An arginine sits on a helix beside a patch of leucines and aromatic rings on the target, a VapC family toxin of a type II toxin-antitoxin system from Xanthobacteraceae. Every structure here is a computed model, and every binding outcome is a prediction drawn from such models.

Target sequence: MTGFLLDTNVISELTRPDRNPRVVAFLDALEDGYVSVVTLHELAFGLERLQDGARRRALTEAVERFLALYSDRILSVHTPEAKAAAVLRAAQAQRGRGLHLADSLIAATALVHGLTLATRNTADFTGLGVALHDSFQA

Starting binder, an 88-residue minibinder: MSEKAVRKLRRILLRVALSPDPEAEIRKIARELGFDPAEAERLKEMVRIILEEASQGGIGSRELADLVEEFFKNPDFAEVMEKIVRSQ

Backbone model:
Amino acid sequence: MTGFLLDTNVISELTRPDRNPRVVAFLDALEDGYVSVVTLHELAFGLERLQDGARRRALTEAVERFLALYSDRILSVHTPEAKAAAVLRAAQAQRGRGLHLADSLIAATALVHGLTLATRNTADFTGLGVALHDSFQA
Amino acid sequence: MSEKAVRKLRRILLRVALSPDPEAEIRKIARELGFDPAEAERLKEMVRIILEEASQGGIGSRELADLVEEFFKNPDFAEVMEKIVRSQ
């Protein structure tokens, strides 16, 4: 299998007690996985919004363990990613569709690195030229 | 051989790391692998060692490969490592 860029919703699904078994099976078969620095931002932002308590602490620990294990697989945003994201956003705007900056940067990262984007929301990325994998379906 | 072991161990580590209850996830993985209680305890100890190393500034692919080599050389872990490699 080629390399995958794991979207935020795939990572967050694994932190749920009722996580989708298809996502677990996908990760059990995964050979090469990467995460965008933008996903790191989204995970950290989501944790900062939670009420203090046992749930927030447990999720923070889970994310920290994950990042420690993936320390050499976090992909940054550089000039090629920024330019590709701009092209994607402009193309979607010409079609009358909004594409959020975060999604455009994640898709651009997958394109620049030749990775398949693993996500629940494949419809949000249809037509962008990014190879897609819906980890939540068979 | 070592690359296959690293990949399979990394998949186990990912499930454990992201789980809301890591010890329960280790027990589930041990059952899936057909481990007896002693083997399950060895798996738990291996995961603890790796996560402790990772907590000291992260662990990349090279460091994980080094630990896998150490596990194969250690009689306490070698048989468990072989079973992990043979698993589907």

The binder's first helix lies across that patch, while its third helix and the following loop meet the target from R65, the arginine in question, to D72. Substitutions always refer to the binder. Each variant is compared with the baseline, the best design so far.

What's the binding verdict on K4R? No real change is predicted. Neither lysine nor arginine makes a lasting target contact from this spot early in the first helix, and the baseline stays.

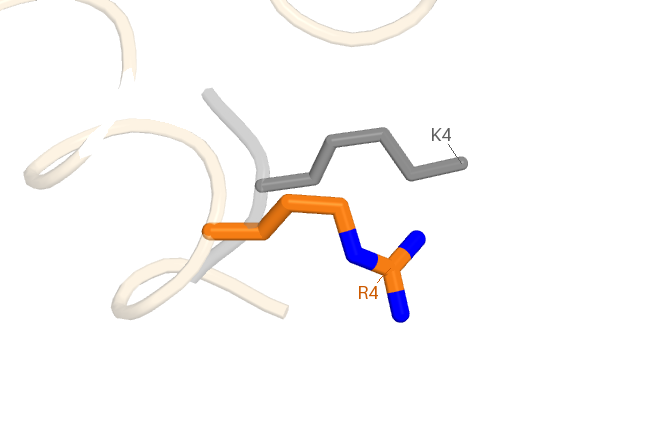
K4R, with no target residue near enough to draw; close-ups show old side chains in gray, new ones in orange and target residues in blue. Only one of the repeated predictions is pictured each time, with dashes for its possible hydrogen bonds; the text follows the consensus of the predictions, so the two can differ.

Does the R15G/L18F variant show enhanced affinity over the baseline? No, its predicted affinity is diminished. Glycine gives up the arginine's packing on target V24 and its salt bridge with target D28. Further along the first helix, phenylalanine keeps the leucine's contacts with target L14, T15 and F66 but trades I11 for A62. The lost bridge, glycine's poor helix propensity or the bulkier ring could each contribute. Neither substitution is kept.

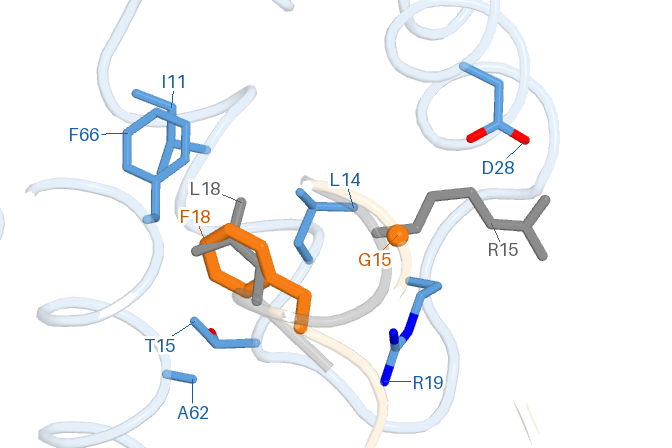
R15G/L18F with target I11, L14, T15, R19, D28, A62 and F66.

Could I59L tighten the binder's grip? No, predicted binding stays level. In the loop after the third helix, leucine loses the isoleucine's packing on target L69 but retains the backbone hydrogen bonds to target A68 and S71. These may matter more than the side chain's exact shape. I59 stays.

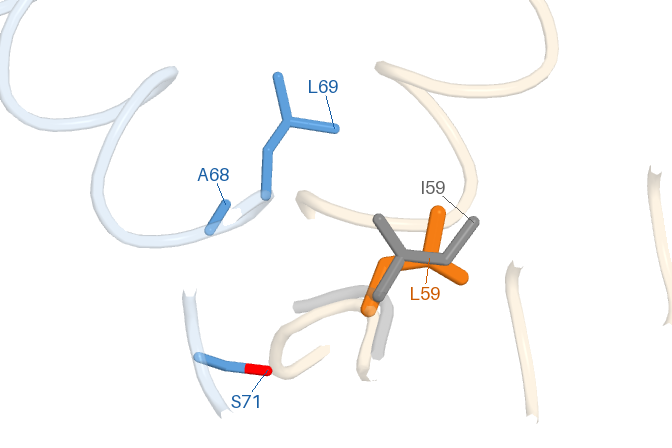
I59L with target A68, L69 and S71.

Is binding better after V16S, or not? Not better; it is modeled as about the same. Both residues only graze target R65 from the first helix, so polarity seems to count for little here. V16 stays.

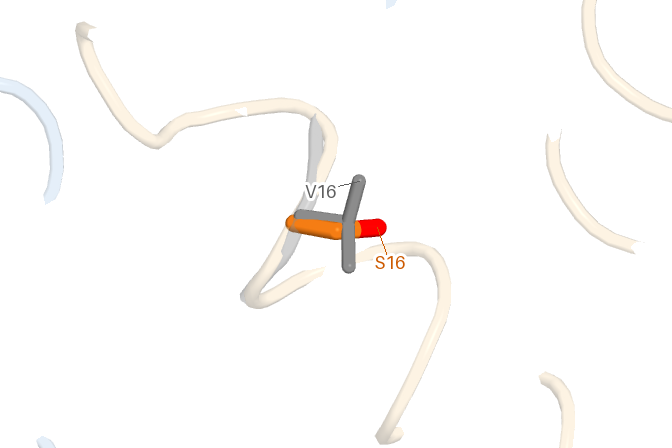
V16S, with no target residue close enough to draw.

Consider R7K. Does it raise, lower or preserve binding? It is predicted to preserve it. The arginine rests against target E31, while lysine merely brushes target E31 and D32. This first-helix contact appears dispensable, and the baseline is unchanged.

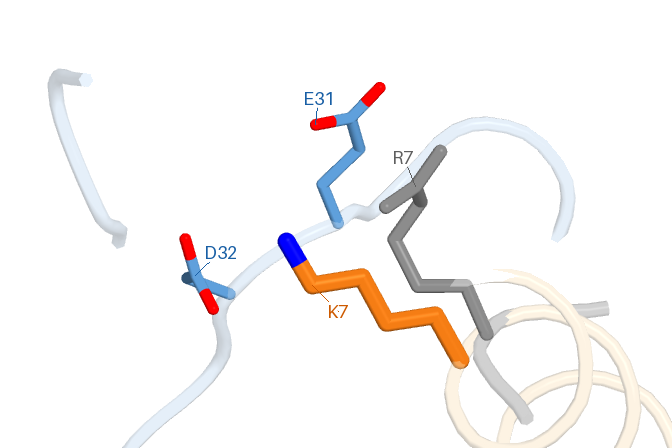
R7K beside target E31 and D32.

What's the verdict on R11N? Favorable: stronger predicted binding. The arginine packs on target D28 and hydrogen-bonds to the backbone of target D28 and L30. Asparagine does all this and adds the backbone of L27, although binder R10 loses a hydrogen bond to target L69. Where a target helix ends, its backbone carbonyls are left without partners, and a short amide plausibly serves them better than a long, flexible arginine. R11N joins the baseline.

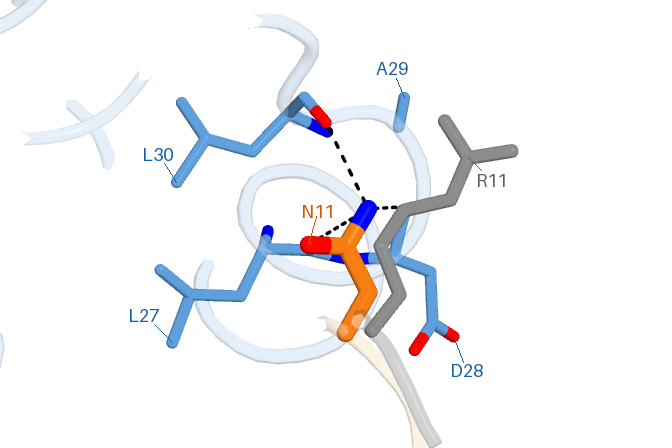
R11N with target L27, D28, A29 and L30.

Does the R7A variant bind more tightly than the new baseline? No, the prediction is comparable. Packing on target E31 gives way to faint contact with target L30 and E31. With both lysine and alanine tolerated, position 7 seems to contribute little. R7 stays.

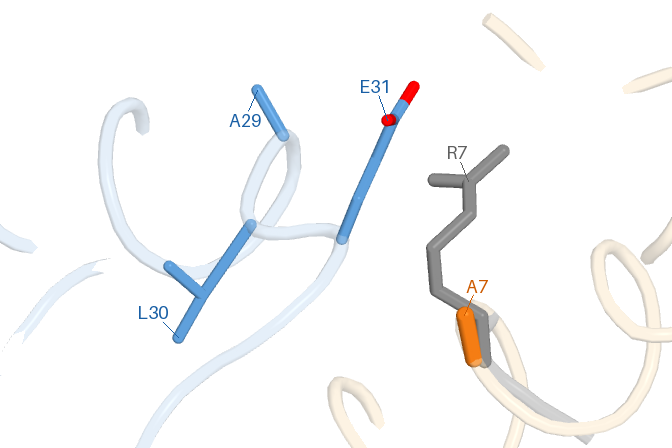
R7A near target A29, L30 and E31.

Could E25D boost binding? No, binding is expected to stay level. Either acid forms a salt bridge from the second helix to target R19, so the charge pairing survives a shorter side chain. E25 stays.

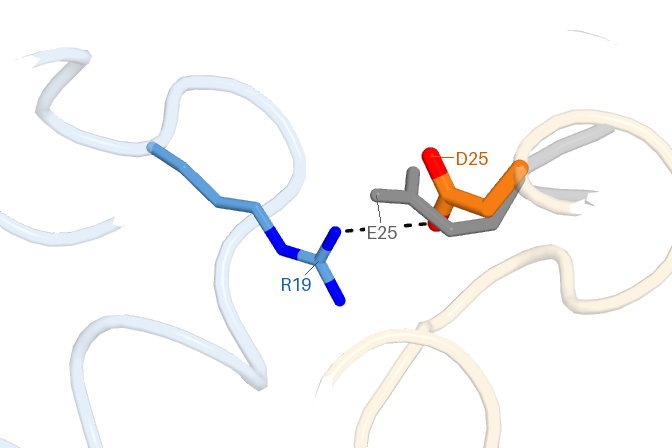
E25D opposite target R19.

Is binding better after E32D, or not? Not better; predicted binding is essentially unchanged. The second-helix glutamate lies near the like-charged target D28, whereas aspartate has no stable contact. Removing the apparent repulsion brings no clear benefit, and E32 stays.

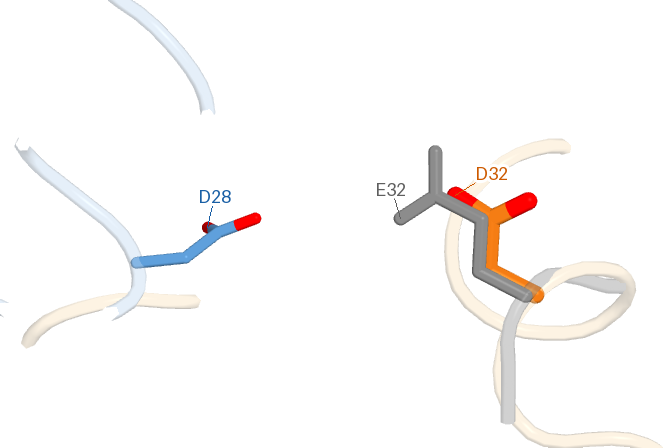
E32D and target D28.

Consider L14Q/A17H. Does it raise, lower or preserve binding? It lowers it, by prediction. Binder L14 packs on target L27 and F66. Glutamine still touches F66 and makes hydrogen bonds to target Y70 and the L27 backbone. One helical turn along, histidine keeps the alanine's packing on target R65 but loses its backbone hydrogen bond. Placing a polar amide in a hydrophobic patch may cost more than the new bonds repay, though the histidine could share the blame. Both are dropped.

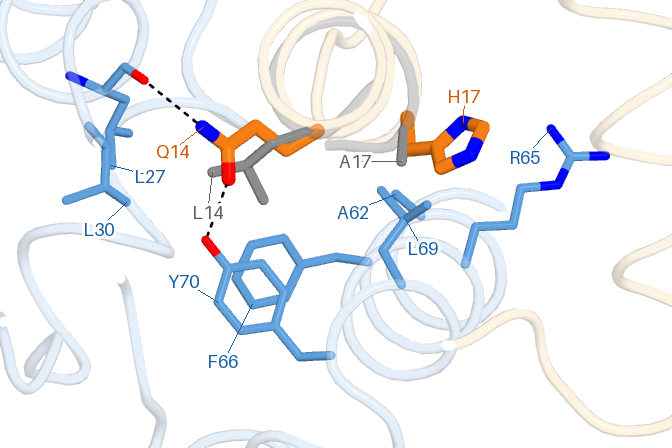
L14Q/A17H with target L27, L30, A62, R65, F66, L69 and Y70.

What's the verdict on A17L? Indifferent: no real change in predicted binding. Leucine packs on target R65 and now L69, but the backbone hydrogen bond to R65 goes, as does binder L51's contact with target L69. Gains and losses may cancel. A17 stays.

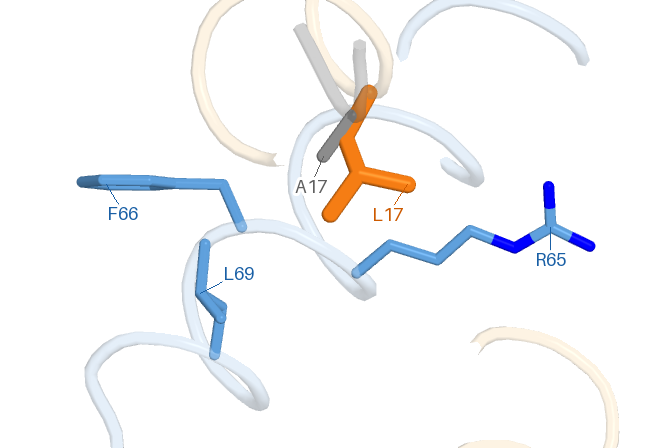
A17L with target R65, F66 and L69.

Does the R7K/L14W variant show enhanced affinity? No, predicted affinity is greatly diminished. Lysine adds a salt bridge with target E31. Tryptophan keeps target F66, leaves L27 and reaches L6, G33, V35 and Y70, while binder N11 loses its bond to the target L27 backbone. Since R7K alone was neutral on the earlier baseline, the large ring is the likelier cause, perhaps forcing the helix to sit differently. The pair is discarded.

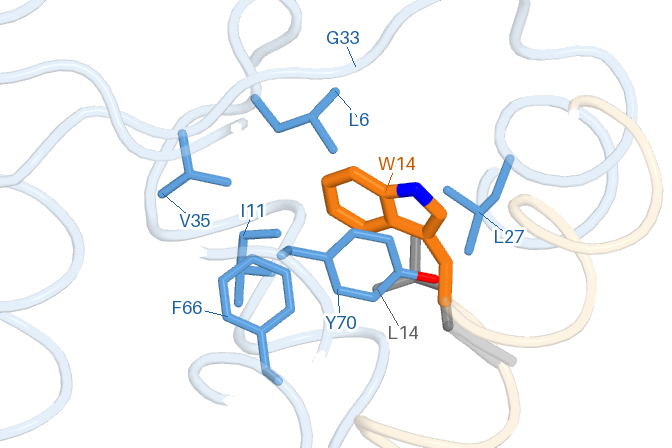
L14W among target L6, I11, L27, G33, V35, F66 and Y70.

Could L18Y strengthen the interaction? No, it is predicted to weaken it sharply. Tyrosine retains the leucine's contacts with target I11, L14, T15 and F66 and adds L43, A62 and V63. Yet binder N11 loses its bond to target L27, and binder P20 parts from target P17. As in the variant carrying L18F, an aromatic ring may be too large for this pocket, and here a hydroxyl must be accommodated too. More contacts need not mean a better fit. L18 stays.

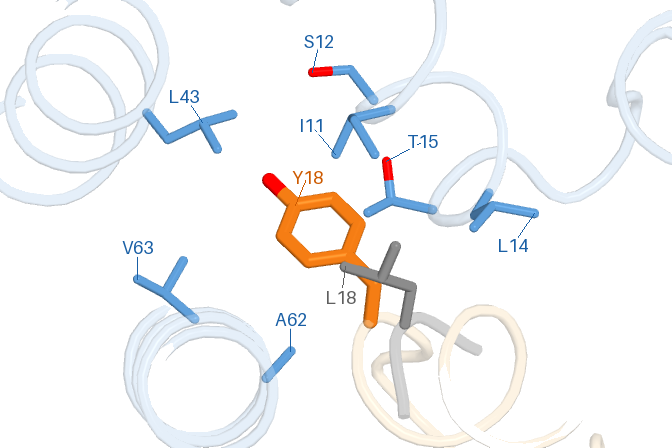
L18Y among target I11, S12, L14, T15, L43, A62 and V63.

Is binding better after N11Y/L13F, or not? Not better; it is predicted to be far worse. Tyrosine packs on target L27 and D28 but replaces the asparagine's backbone bonds with one to target V24, and binder R15 loses its hold on target V24 and D28. Phenylalanine packs on target L69, as leucine does. The disrupted hydrogen bonding is a plausible cause, but neither substitution is tested alone. Both are dropped.

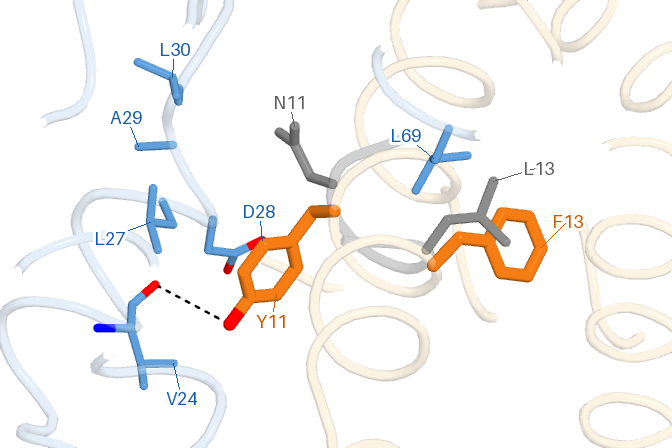
N11Y/L13F with target V24, L27, D28, A29, L30 and L69.

Consider L13K. Does it raise, lower or preserve binding? It lowers predicted binding severely. Leucine packs on target L69, but the lysine variant has no reliably modeled placement, so its contacts cannot be read. A charge may be unwelcome against that hydrophobic residue, or it may unsettle the binder's own fold. L13 stays.

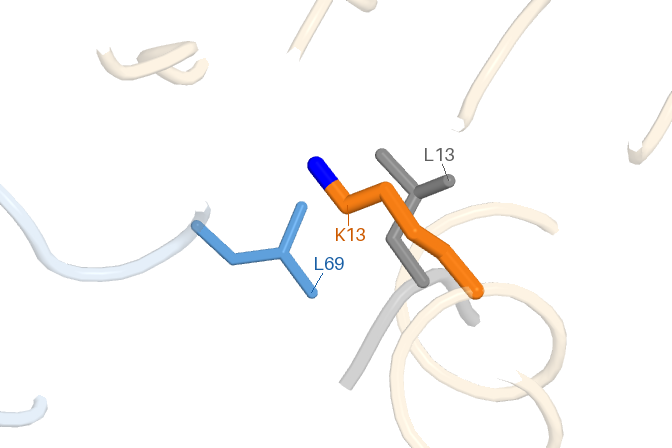
L13K and target L69.

What's the verdict on E32R? Indifferent: predicted binding holds steady. Reversing the charge might seem a way to attract target D28, but arginine forms no lasting contact. Together with E32D, this suggests that position 32 matters little. The baseline stands.

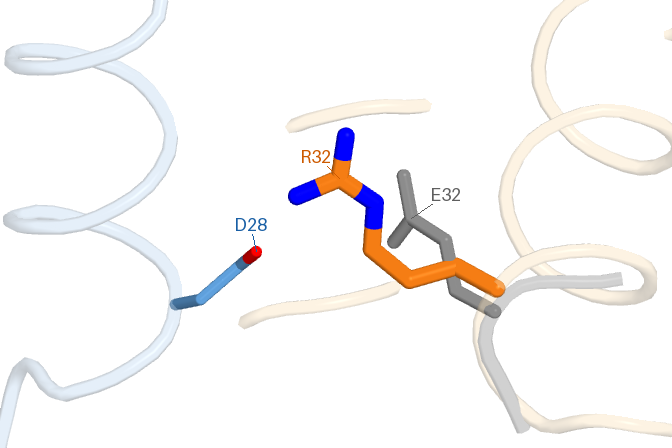
E32R and target D28.

Does the G58P/G60P variant show enhanced affinity? Yes, predicted affinity is greatly enhanced. These glycines flank I59 in the binder's loop. G58 only grazes target A68 and S71, whereas P58 packs on S71. P60 trades a backbone hydrogen bond to S71 for packing on target D72. Binder L51 and A54 also gain contacts with target R65, while binder A17 lets go of it. Proline restricts the backbone, so the pair may hold the loop in a shape suited to binding, though their separate contributions are unknown. Both join R11N in the baseline.

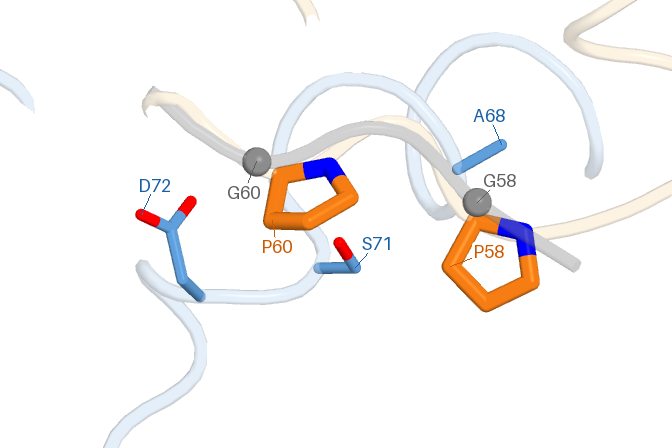
G58P/G60P with target A68, S71 and D72.

Could A54Q boost binding? No, it is expected to reduce it. Alanine in the third helix packs on target R65, but glutamine finds no stable partner, and binder L51 and S55 lose their hydrogen bonds to R65. A small side chain probably lets this helix approach the arginine closely. A54 stays.

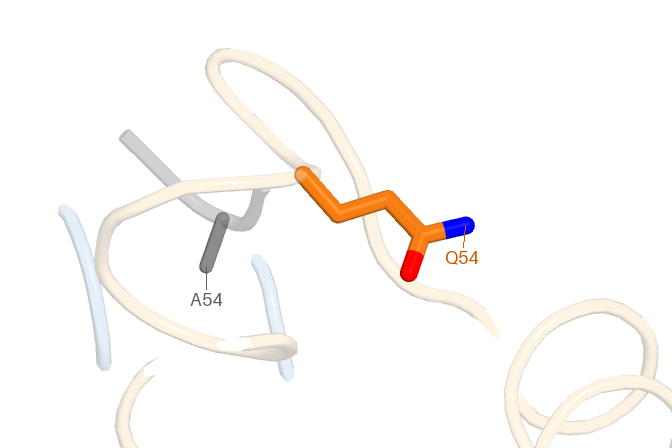
A54Q, with the old binder laid onto the new pose and no target residue near enough to draw.

Is binding better after L14V, or not? Better, yes, as modeled. Valine packs on the same target residues as leucine: L27, F66, L69 and Y70. Around it, binder R10 gains contact with target R73, binder R15 with target L27, and binder L18 with target A62. A smaller hydrophobic side chain may let the first helix settle closer, which fits the poorer results of the variants carrying polar glutamine or bulky tryptophan. L14V is kept.

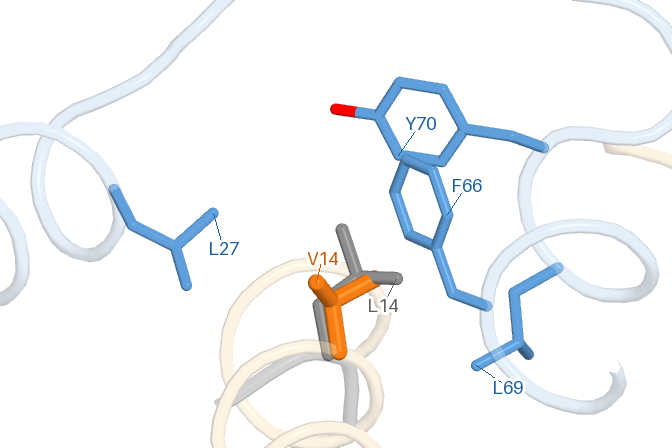
L14V with target L27, F66, L69 and Y70.

The best design overall is R11N/L14V/G58P/G60P, with a confidently modeled interface and far better predicted binding than the start.

Final sequence: MSEKAVRKLRNILVRVALSPDPEAEIRKIARELGFDPAEAERLKEMVRIILEEASQGPIPSRELADLVEEFFKNPDFAEVMEKIVRSQ

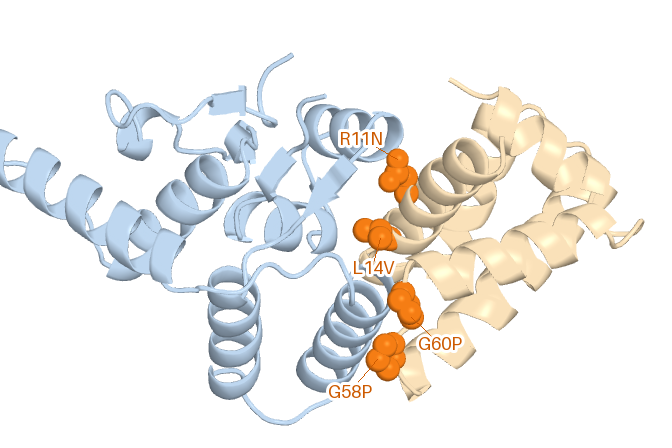
The final complex, with the target in pale blue, the binder in pale orange and side chains that differ from the start as orange spheres.

The predictions favor a first helix with modestly sized hydrophobic side chains: binder L13 on target L69, binder V14 among target L27, F66, L69 and Y70, and binder L18 against target I11, L14, T15, A62 and F66. Beside these, they favor a short amide at binder position 11 for the backbone of target L27, D28 and L30. Binder R15 and E25 supply salt bridges to target D28 and R19, though neither is removed on its own to test its worth.

At the other side of the site, the predictions favor alanine at binder position 54, where the third helix meets target R65, and prolines at 58 and 60 together, flanking a backbone hydrogen bond from binder I59 to target A68. Binder positions 4, 7, 16 and 32 tolerate the substitutions tried. The predictions argue against lysine at 13, tyrosine at 18 and glutamine at 54, and, less directly because they come from paired substitutions, against aromatic rings at 11 or 14, glutamine at 14 and glycine at 15.